Building a better binder for YbeY, one replacement at a time

The target is the endoribonuclease YbeY from an unclassified member of the Spirochaetota, and the binder is a 91-residue miniprotein.

Target sequence: MVRIEVFGEGVRFPCRGISRKKIREIAAAAAGFLELDNSLVTVVIADDAYIRAINSRYRGHDTPTDVLSFPGRETPFPRVTERREDIGEIYLSMDRAVGQADEYRVLPIDEIKRLIVHGMLHLVGYDHERSRRDKVEMERKEEEILRKMTSSPPVPPSPQ

Starting binder sequence: MSRYERLSPSEKRRLRFLIRQLIREAVFAGAMSREEAREFAEASERAKSAEELFDLVARLLGRGSAPGVFSERTLEQIARLFEELAARADQ

A model of the two together, with the target as the first chain:
């Protein structure tokens, strides 16, 4: 069983109409499809100013500002809390997620699902910047998980 | 143990998360070694009372007393948590 901790930084829940419980459910589903068991994942929903400050301080120009991942293997903390392996932390900018959803013409919740899955893949070791092969592999896995997370009828083929 | 109020499980998790943020900031600012950071992180996991966690926060803040070690946002979140706890204790 995976434990998901959800916190806000500079935001309140529900944030843009999305509850803490819903964020926890999305992350738990993604962790389940990645077969994470007996693990801890932390998701921080933040305003853009907080994410920019962290990005500038720790990852700078190498990390997208919409989502940041801090794998447990890269921290000075113990990798295990009481009874679970600490997989790491995902920081998500709510402002950027909403703006991207509008740009992509999708619902904000769907963009949040995508960003959480993307961040989770980084926590477990996928890397889209190392090579084209690694990028394609990560994108394929991301699409697979997102497809499995929906209970809706299959998405129609690409528009004509 | 003292007569300090007891924290809920969620309050303890939030406070431990904030302690981890302070440790990360101190290490990246060069105010704390990775070995010291491990010791603080382990102490936060072993802490059983609100008093122990508050003492850890105080010790961490003392290690980074120079300007710029801790972000204003992390300090604000700690202050807000303490304000929330104080308001609840008055009830």
């Amino acid at each position: 069983m995976v434990r998901i901790e959800v916190f806000g930084e500079g935001v309140r829940f529900p944030c843009r109409g999305i509850s803490r419980k819903k964020i926890r459910e999305i992350a738990a589903a993604a962790a389940g499809f990645l077969e994470l068991d007996n693990s801890l994942v932390t998701v921080v929903i933040a305003d853009d100013a907080y994410i920019r400050a962290i990005n500038s301080r720790y990852r700078g120009h190498d990390t997208p500002t919409d989502v940041l991942s801090f794998p447990g293997r890269e921290t000075p903390f113990p990798r295990v809390t009481e009874r679970r392996e600490d997989i790491g932390e995902i920081y998500l900018s709510m402002d950027r997620a909403v703006g991207q959803a509008d740009e992509y013409r999708v619902l904000p919740i769907d963009e949040i699902k995508r960003l959480i899955v993307h961040g989770m893949l980084h926590l477990v070791g996928y890397d889209h910047e190392r090579s084209r092969r690694d990028k394609v592999e990560m994108e394929r896995k991301e699409e697979e998980i997102l497809r499995k997370m929906t209970s809706s009828p299959p998405v129609p083929p690409s528009p004509q | 143990m003292s007569r300090y109020e007891r924290l809920s499980p969620s309050e303890k998790r939030r406070l431990r998360f904030l302690i981890r943020q302070l440790i990360r900031e101190a290490v990246f600012a060069g105010a704390m070694s990775r070995e010291e950071a491990r010791e603080f992180a382990e102490a936060s996991e072993r802490a059983k009372s609100a008093e122990e966690l508050f003492d850890l926060v105080a010790r961490l803040l003392g290690r980074g007393s120079a300007p710029g070690v801790f972000s204003e946002r992390t300090l604000e979140q700690i202050a807000r948590l303490f304000e929330e706890l104080a308001a609840r204790a008055d009830q």

No laboratory measurements lie behind this account: the structures and the binding outcomes are all computational predictions.

Step 1 makes three replacements in the binder's first helix: F17→V, R20→V and F28→Y. The binder carrying them is predicted to be a weaker hit than the incumbent, here the starting design. F17 lies against the target's F7, T42 and V44. R20 covers F77 and forms a salt bridge with E89, while F28 rests on Y58. The model finds no reliable placement for the variant, so its new contacts can't be read. Valine is smaller than phenylalanine and lacks arginine's charge, which may explain part of the loss, but the three changes can't be separated. The incumbent stays.

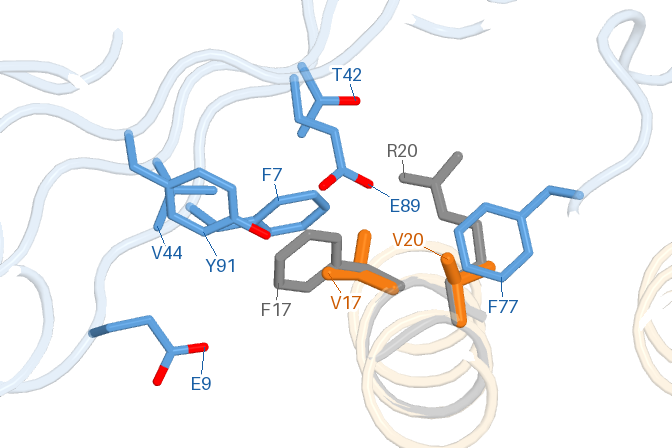
Close-up of F17→V and R20→V laid onto the earlier design's pose, with old side chains in gray, new ones in orange and the target's F7, E9, T42, V44, F77, E89 and Y91 in blue. Only one of the repeated predictions is pictured each time, with dashes for its possible hydrogen bonds; some don't hold up in repeat predictions, and the text doesn't count them.

Step 2 stays in helix 1 with F17→D, I23→V and E25→P. Once these are introduced, the interaction between binder and target is predicted to weaken. F17 has the same nonpolar neighbours as before, I23 sits against the target's F77, and the backbone of E25 hydrogen-bonds to Y58. Again no trustworthy pose emerges. Aspartate puts a charge where an oily ring had been, and proline is a poor fit inside a helix; either could plausibly hurt, and the step doesn't say which does. The incumbent is unchanged.

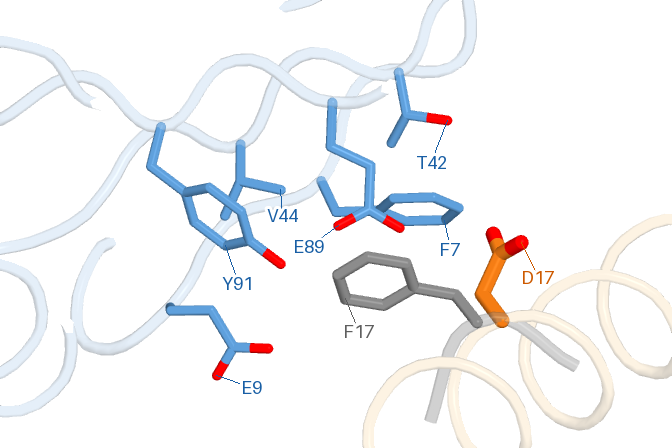
Close-up of F17→D laid onto the earlier design's pose, with the target's F7, E9, T42, V44, E89 and Y91.

Step 3 combines R24→Y and A29→G in helix 1 with R34→N in helix 2. Judged against the incumbent, their predicted effect on binding is a reduction. R24 is the busy one: it lies along the target's Y58, F70 and F77, pairs with E89 through a salt bridge and hydrogen-bonds to Y91. A29 has no lasting contact, and R34 only grazes T75 and P76. The variant's pose is too uncertain to interpret. Tyrosine can't replace arginine's positive charge beside E89, a likely though unproven contributor. The incumbent holds.

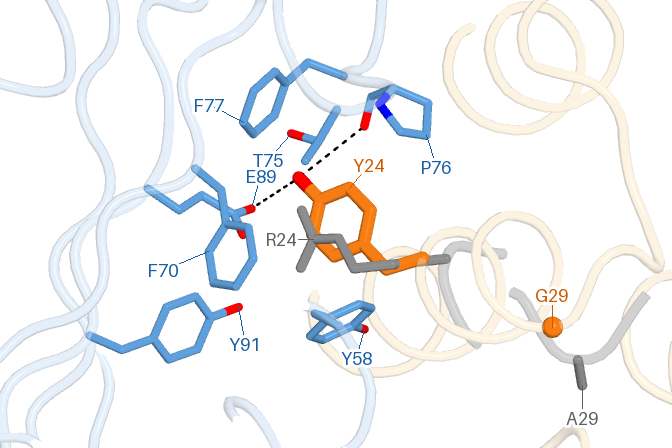
Close-up of R24→Y and A29→G, with the target's Y58, F70, T75, P76, F77, E89 and Y91.

Step 4 tests a single replacement, F17→H. The binder with this histidine is predicted to be a weaker hit than the incumbent. The phenylalanine rests on the target's F7, T42 and V44; with histidine, the model no longer commits to a pose. Histidine has a ring too, but a smaller and more polar one, which probably suits these neighbours less well. Here the loss belongs to position 17 alone. The incumbent stays.

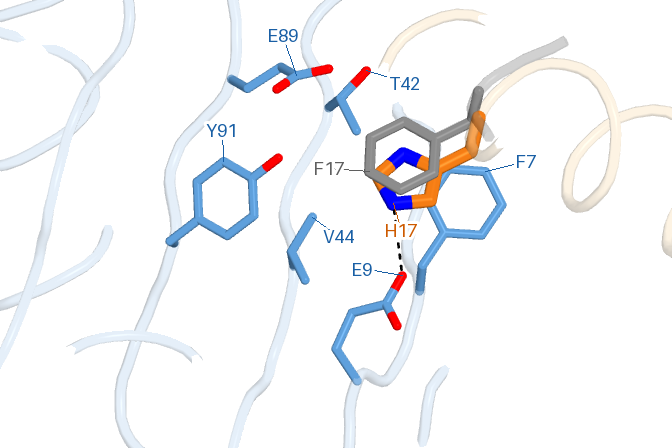
Close-up of F17→H, with the target's F7, E9, T42, V44, E89 and Y91.

Step 5 moves to helix 2 with E42→L. Once it is introduced, the interaction is predicted to persist essentially unaltered. E42 does little more than brush the target's P78, whereas L42 settles against it, as a nonpolar side chain might. Elsewhere, the binder's R13 gains contact with F7 while Q77 loses its packing against E9. These small gains and losses may roughly cancel. The replacement isn't carried forward.

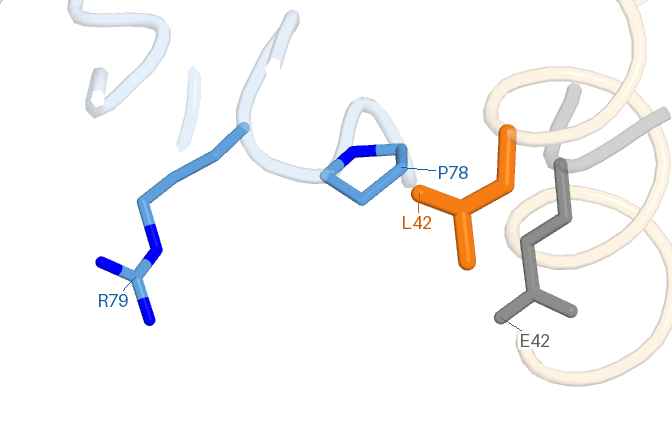
Close-up of E42→L, with the target's P78 and R79.

Step 6 brings together S10→Q in helix 1, F70→W in a loop and Q77→S in helix 4. Judged against the incumbent, their predicted effect on binding is an improvement. S10 has no steady contact, but Q10's side chain hydrogen-bonds to the backbone of the target's V6. W70 comes only marginally near R57, where F70 had no lasting contact. S77 keeps the hydrogen bond to E9 but gives up the packing that Q77 had there, and R13 now also touches F7. Q10's longer, polar side chain offers a reasonable explanation, though the three changes were never separated. All three are carried forward in the new incumbent.

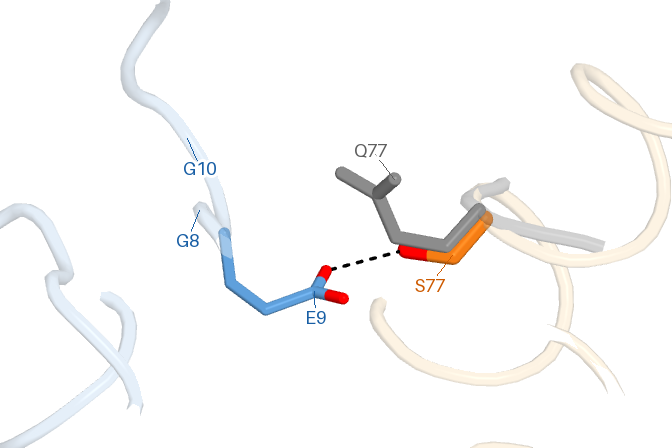
Close-up of Q77→S, with the target's G8, E9 and G10.

Step 7 tries R13→Q in helix 1, V69→L in a loop and S77→M in helix 4. The binder with this trio is predicted to be a weaker hit than the incumbent. R13 sits near the like-charged R3 of the target but also lies against E5 and F7; Q13 makes only slight contact with E5 and V6. The backbone hydrogen bond from position 69 to R57 disappears, and M77 trades its link to E9 for packing on Y91. The whole pose shifts, and F17 loses V44 and Y91. Losing polar links to the target may matter, but no single change can be blamed. The incumbent remains.

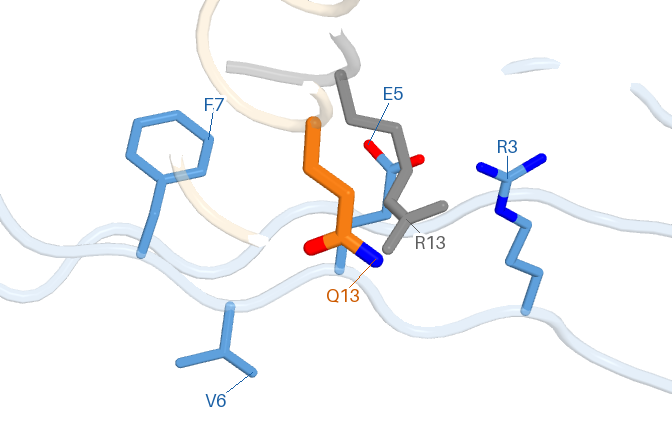
Close-up of R13→Q, with the target's R3, E5, V6 and F7.

Step 8 pairs R20→A and F28→D in helix 1 with A37→G in helix 2. Once they are introduced, the interaction is predicted to weaken by a large margin. R20 covers the target's F77 and has its salt bridge with E89; F28 lies on R57 and Y58; A37 only skims P76 and F77. No dependable pose is found for the variant. Alanine removes both the reach and the charge of R20, and aspartate removes the aromatic surface of F28, so either is a plausible culprit. The incumbent stays.

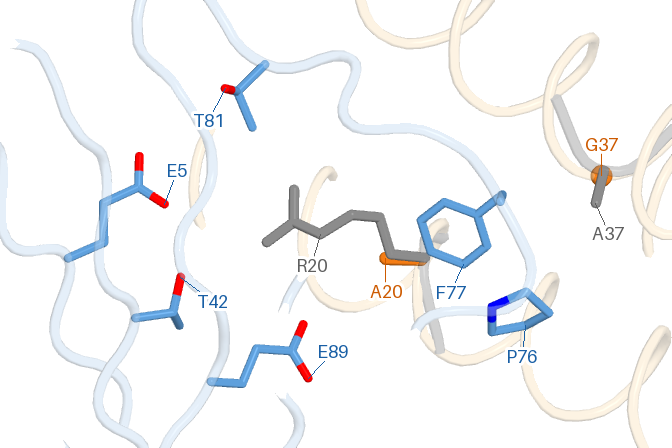
Close-up of R20→A and A37→G laid onto the earlier design's pose, with the target's E5, T42, P76, F77, T81 and E89.

Step 9 is a subtle one, Q21→N in helix 1. Judged against the incumbent, its predicted effect on binding is a reduction. Q21 hydrogen-bonds to the target's E89 and Y91; N21 comes near both, and near Y50 and Y58, without forming a firm contact. R24 also loses its packing on F70. Asparagine carries the same amide on a shorter side chain, so reach is the likely problem. The incumbent is kept.

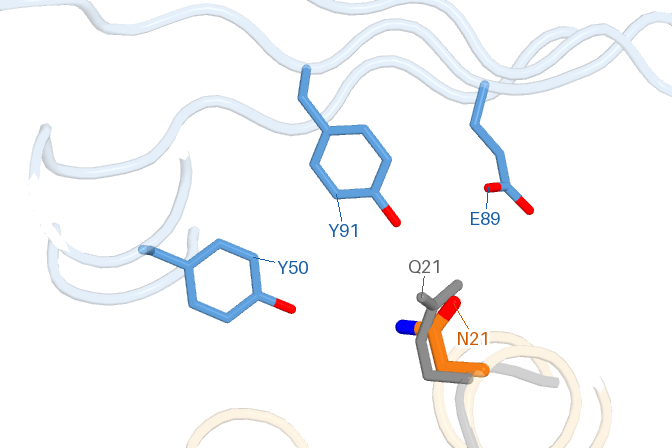
Close-up of Q21→N, with the target's Y50, E89 and Y91.

Step 10 returns to position 17 with F17→I. The binder with isoleucine is predicted to be a weaker hit than the incumbent. F17 now contacts the target's F7, T42, V44 and Y91; I17 keeps F7 and T42 and touches E89, but loses V44 and Y91. Nearby, Q21 drops its hydrogen bonds to E89 and Y91. New packing by Q21 on I54, R24 on F77 and R73 on A53 doesn't appear to compensate. Isoleucine is nonpolar but lacks the broad aromatic ring, which may be what this spot needs. The incumbent stands.

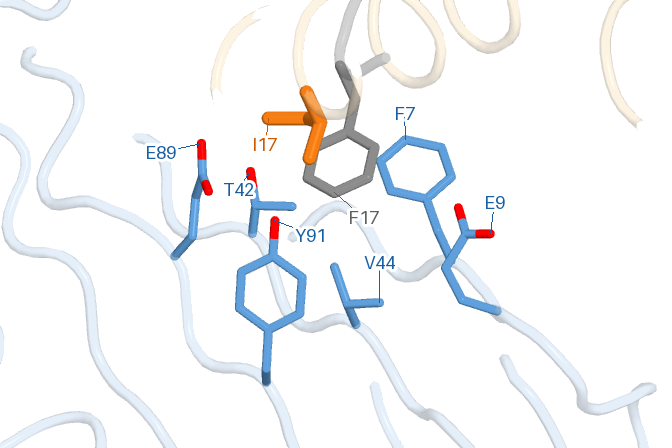
Close-up of F17→I, with the target's F7, E9, T42, V44, E89 and Y91.

Step 11 makes the replacement Q21→H. Once it is introduced, the interaction is predicted to weaken. The hydrogen bonds to the target's E89 and Y91 vanish, leaving H21 in only loose contact with Y50, I54, Y58 and Y91. R24 loses F70, and E45 loses T81. Histidine is polar, but its ring is probably a poor stand-in for glutamine's flexible amide. The incumbent doesn't change.

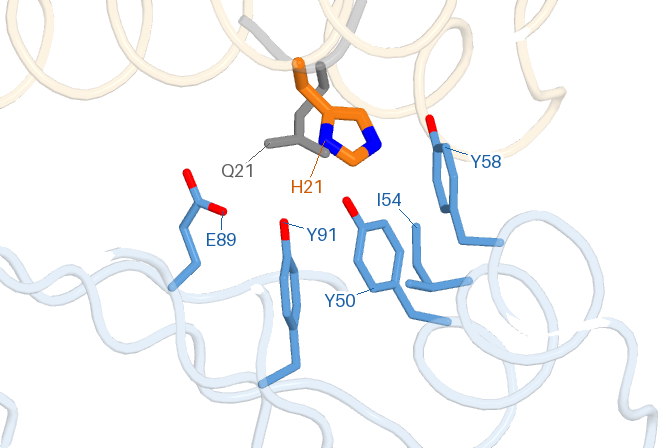
Close-up of Q21→H, with the target's Y50, I54, Y58, E89 and Y91.

Step 12 joins Q21→W and F28→M in helix 1 with R38→L in helix 2. Judged against the incumbent, their predicted effect on binding is a reduction. W21 lies against the target's Y58 and Y91 and still hydrogen-bonds to Y91, but the bond to E89 is gone. M28 keeps Y58 and loses R57, while L38 stays on P78 as R38 did. E25 gains contacts with Y58, yet R24 gives up Y58 and F70 for F77. Tryptophan's bulk may be crowding R24, though the combination leaves that open. The incumbent remains.

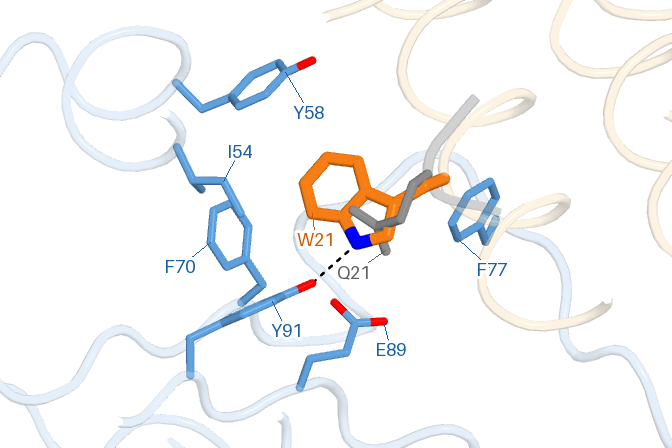
Close-up of Q21→W, with the target's I54, Y58, F70, F77, E89 and Y91.

Step 13 isolates R24→M. The binder with methionine is predicted to be a weaker hit than the incumbent. R24 lies on the target's Y58 and F70 and forms a salt bridge with E89; M24 rests on F77 instead. The binder also loses R14's salt bridge with E9 and Q21's hydrogen bond to E89. Methionine is long and flexible but uncharged, so the missing charge is the likeliest reason. The incumbent is retained.

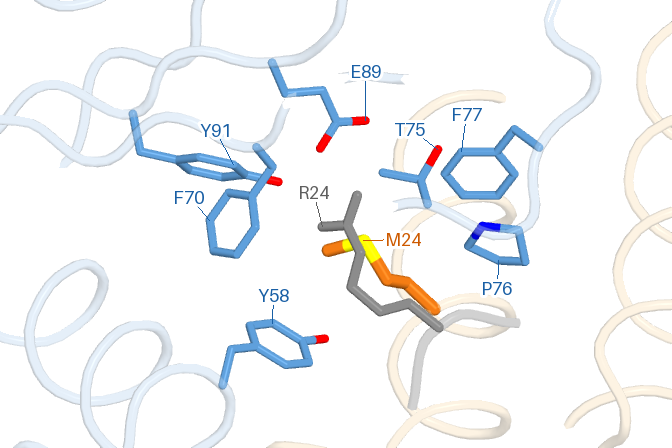
Close-up of R24→M, with the target's Y58, F70, T75, P76, F77, E89 and Y91.

Step 14 combines F17→P and R24→M in helix 1 with A41→D in helix 2. Once they are introduced, the interaction is predicted to weaken greatly. The incumbent's F17 and R24 make the contacts already described, and A41 sits against the target's F77. The variant has no reliable pose. Proline within helix 1 and a charge beside F77 are both plausible sources of trouble, on top of the lost arginine, but their shares are unknown. The incumbent stays.

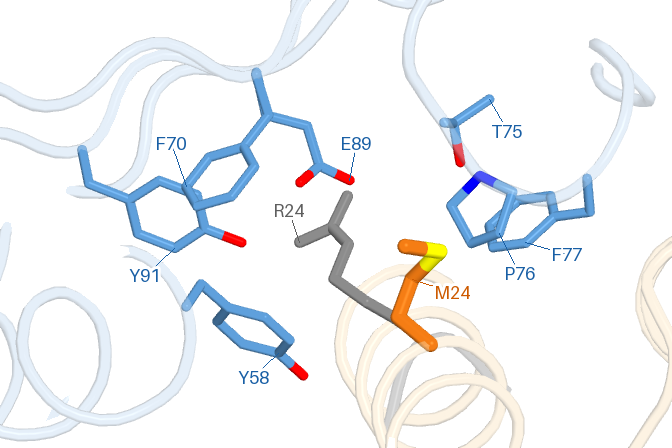
Close-up of R24→M laid onto the earlier design's pose, with the target's Y58, F70, T75, P76, F77, E89 and Y91.

Step 15 tries R24→H alone. Judged against the incumbent, its predicted effect on binding is a large reduction. R24's packing on the target's Y58 and F70 and its salt bridge with E89 can't be traced into the variant, whose pose is unreliable. Histidine is shorter and usually mostly uncharged near neutral pH, so it is probably a weak partner for E89. The incumbent holds.

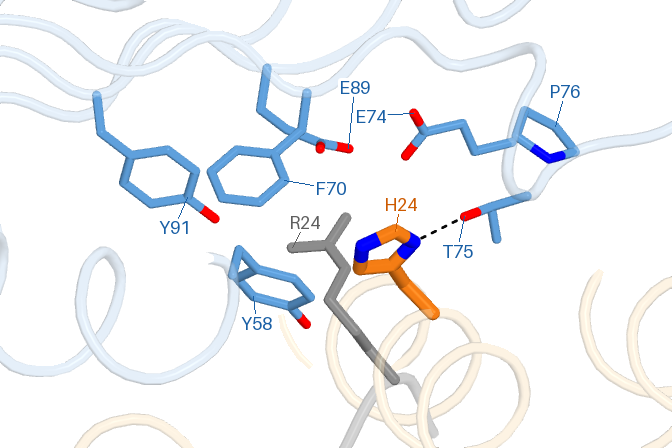
Close-up of R24→H, with the target's Y58, F70, E74, T75, P76, E89 and Y91.

Step 16 takes A37→G, seen earlier in company, and tests it alone. The binder with glycine here is predicted to be a stronger hit than the incumbent. A37 barely meets the target's P76 and F77, and G37 comes near F77 only. The gains lie elsewhere: the side chains of R20 and R38 hydrogen-bond to the backbones of F77 and P76, and E25's backbone bonds to Y58. Against that, R24 loses F70, V27 loses P76 and E45 loses T81. Glycine's smaller size may let the neighbours settle differently. A37→G joins the new incumbent.

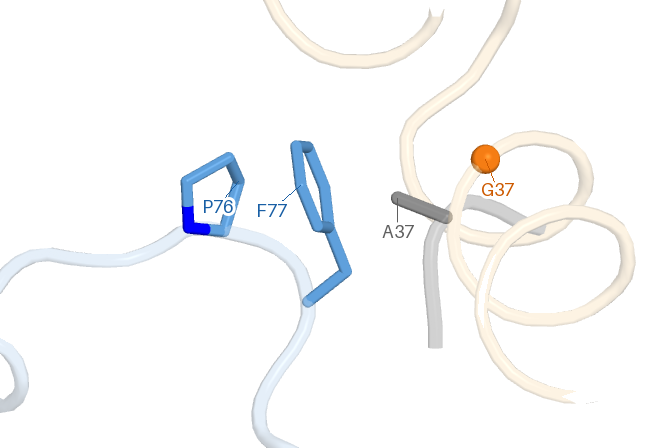
Close-up of A37→G, with the target's P76 and F77.

Step 17 goes back to position 24 with R24→N. Once it is introduced, the interaction is predicted to weaken severely. R24's contact with the target's Y58 and its salt bridge with E89 are replaced by packing on F77. The pose shifts, and F17 trades V44 and Y91 for E89. Asparagine is short and uncharged, so it can't supply the pairing E89 had. The incumbent stays.

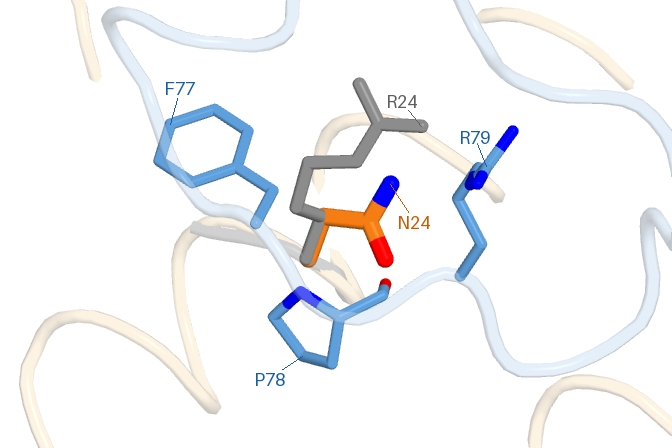
Close-up of R24→N with the old binder laid onto the new pose, showing the target's F77, P78 and R79.

Step 18 makes the replacement R14→H in helix 1. Judged against the incumbent, its predicted effect on binding is an improvement. R14 rests on the target's F7, hydrogen-bonds to the backbone of G8 and forms a salt bridge with E9. H14 keeps F7 and hydrogen-bonds to E9, but the G8 link goes. E45 regains T81, while F28 loses R57. These contacts don't clearly explain the gain. R14→H is carried forward.

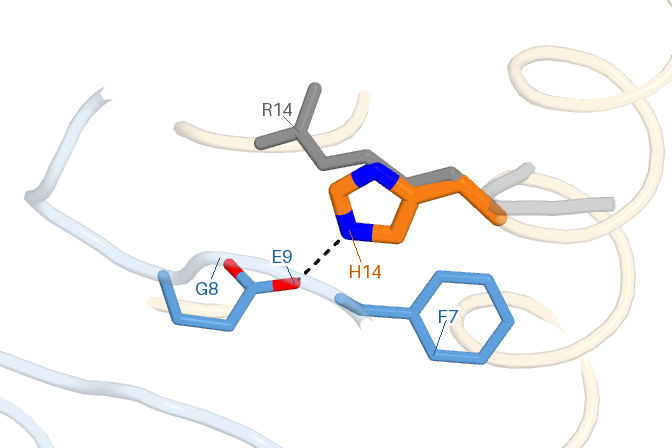
Close-up of R14→H, with the target's F7, G8 and E9.

The overall best design is therefore the one from step 18, carrying S10→Q, R14→H, A37→G, F70→W and Q77→S. It is predicted to bind far better than the starting design.

Final binder sequence: MSRYERLSPQEKRHLRFLIRQLIREAVFAGAMSREEGREFAEASERAKSAEELFDLVARLLGRGSAPGVWSERTLESIARLFEELAARADQ

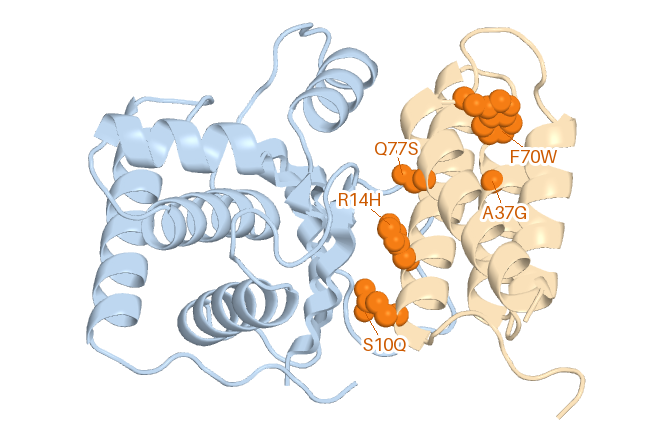
The whole final complex, with the target in pale blue, the binder in pale orange and the side chains that differ from the start as orange spheres.

What does this target want from a binder? The predictions favor a first helix that carries most of the interface. At position 17 they favor phenylalanine, a large, nonpolar aromatic against F7, T42, V44 and Y91. Histidine and isoleucine each fare worse alone, and valine, aspartate and proline appear only in losing combinations.

At position 24 they favor arginine, long and positively charged, to pair with E89 while lying on Y58. Methionine, histidine and asparagine all lose on their own, the last two heavily, so neutral substitutes look best avoided. At position 21 they favor glutamine: asparagine seems too short, histidine loses the hydrogen bonds, and tryptophan fails in a mixed set.

Other lessons are softer. Keeping R20 and an aromatic at position 28 looks prudent, but their replacements were only tested in groups. Histidine at position 14, beside F7 and E9, and glycine at position 37, near F77, are each favored by a single-change test. Glutamine at 10, tryptophan at 70 and serine at 77 are supported only as a set. Position 42 appears tolerant, since leucine there makes little difference. Proline inside helix 1 is a sensible thing to avoid, though it was never tested alone.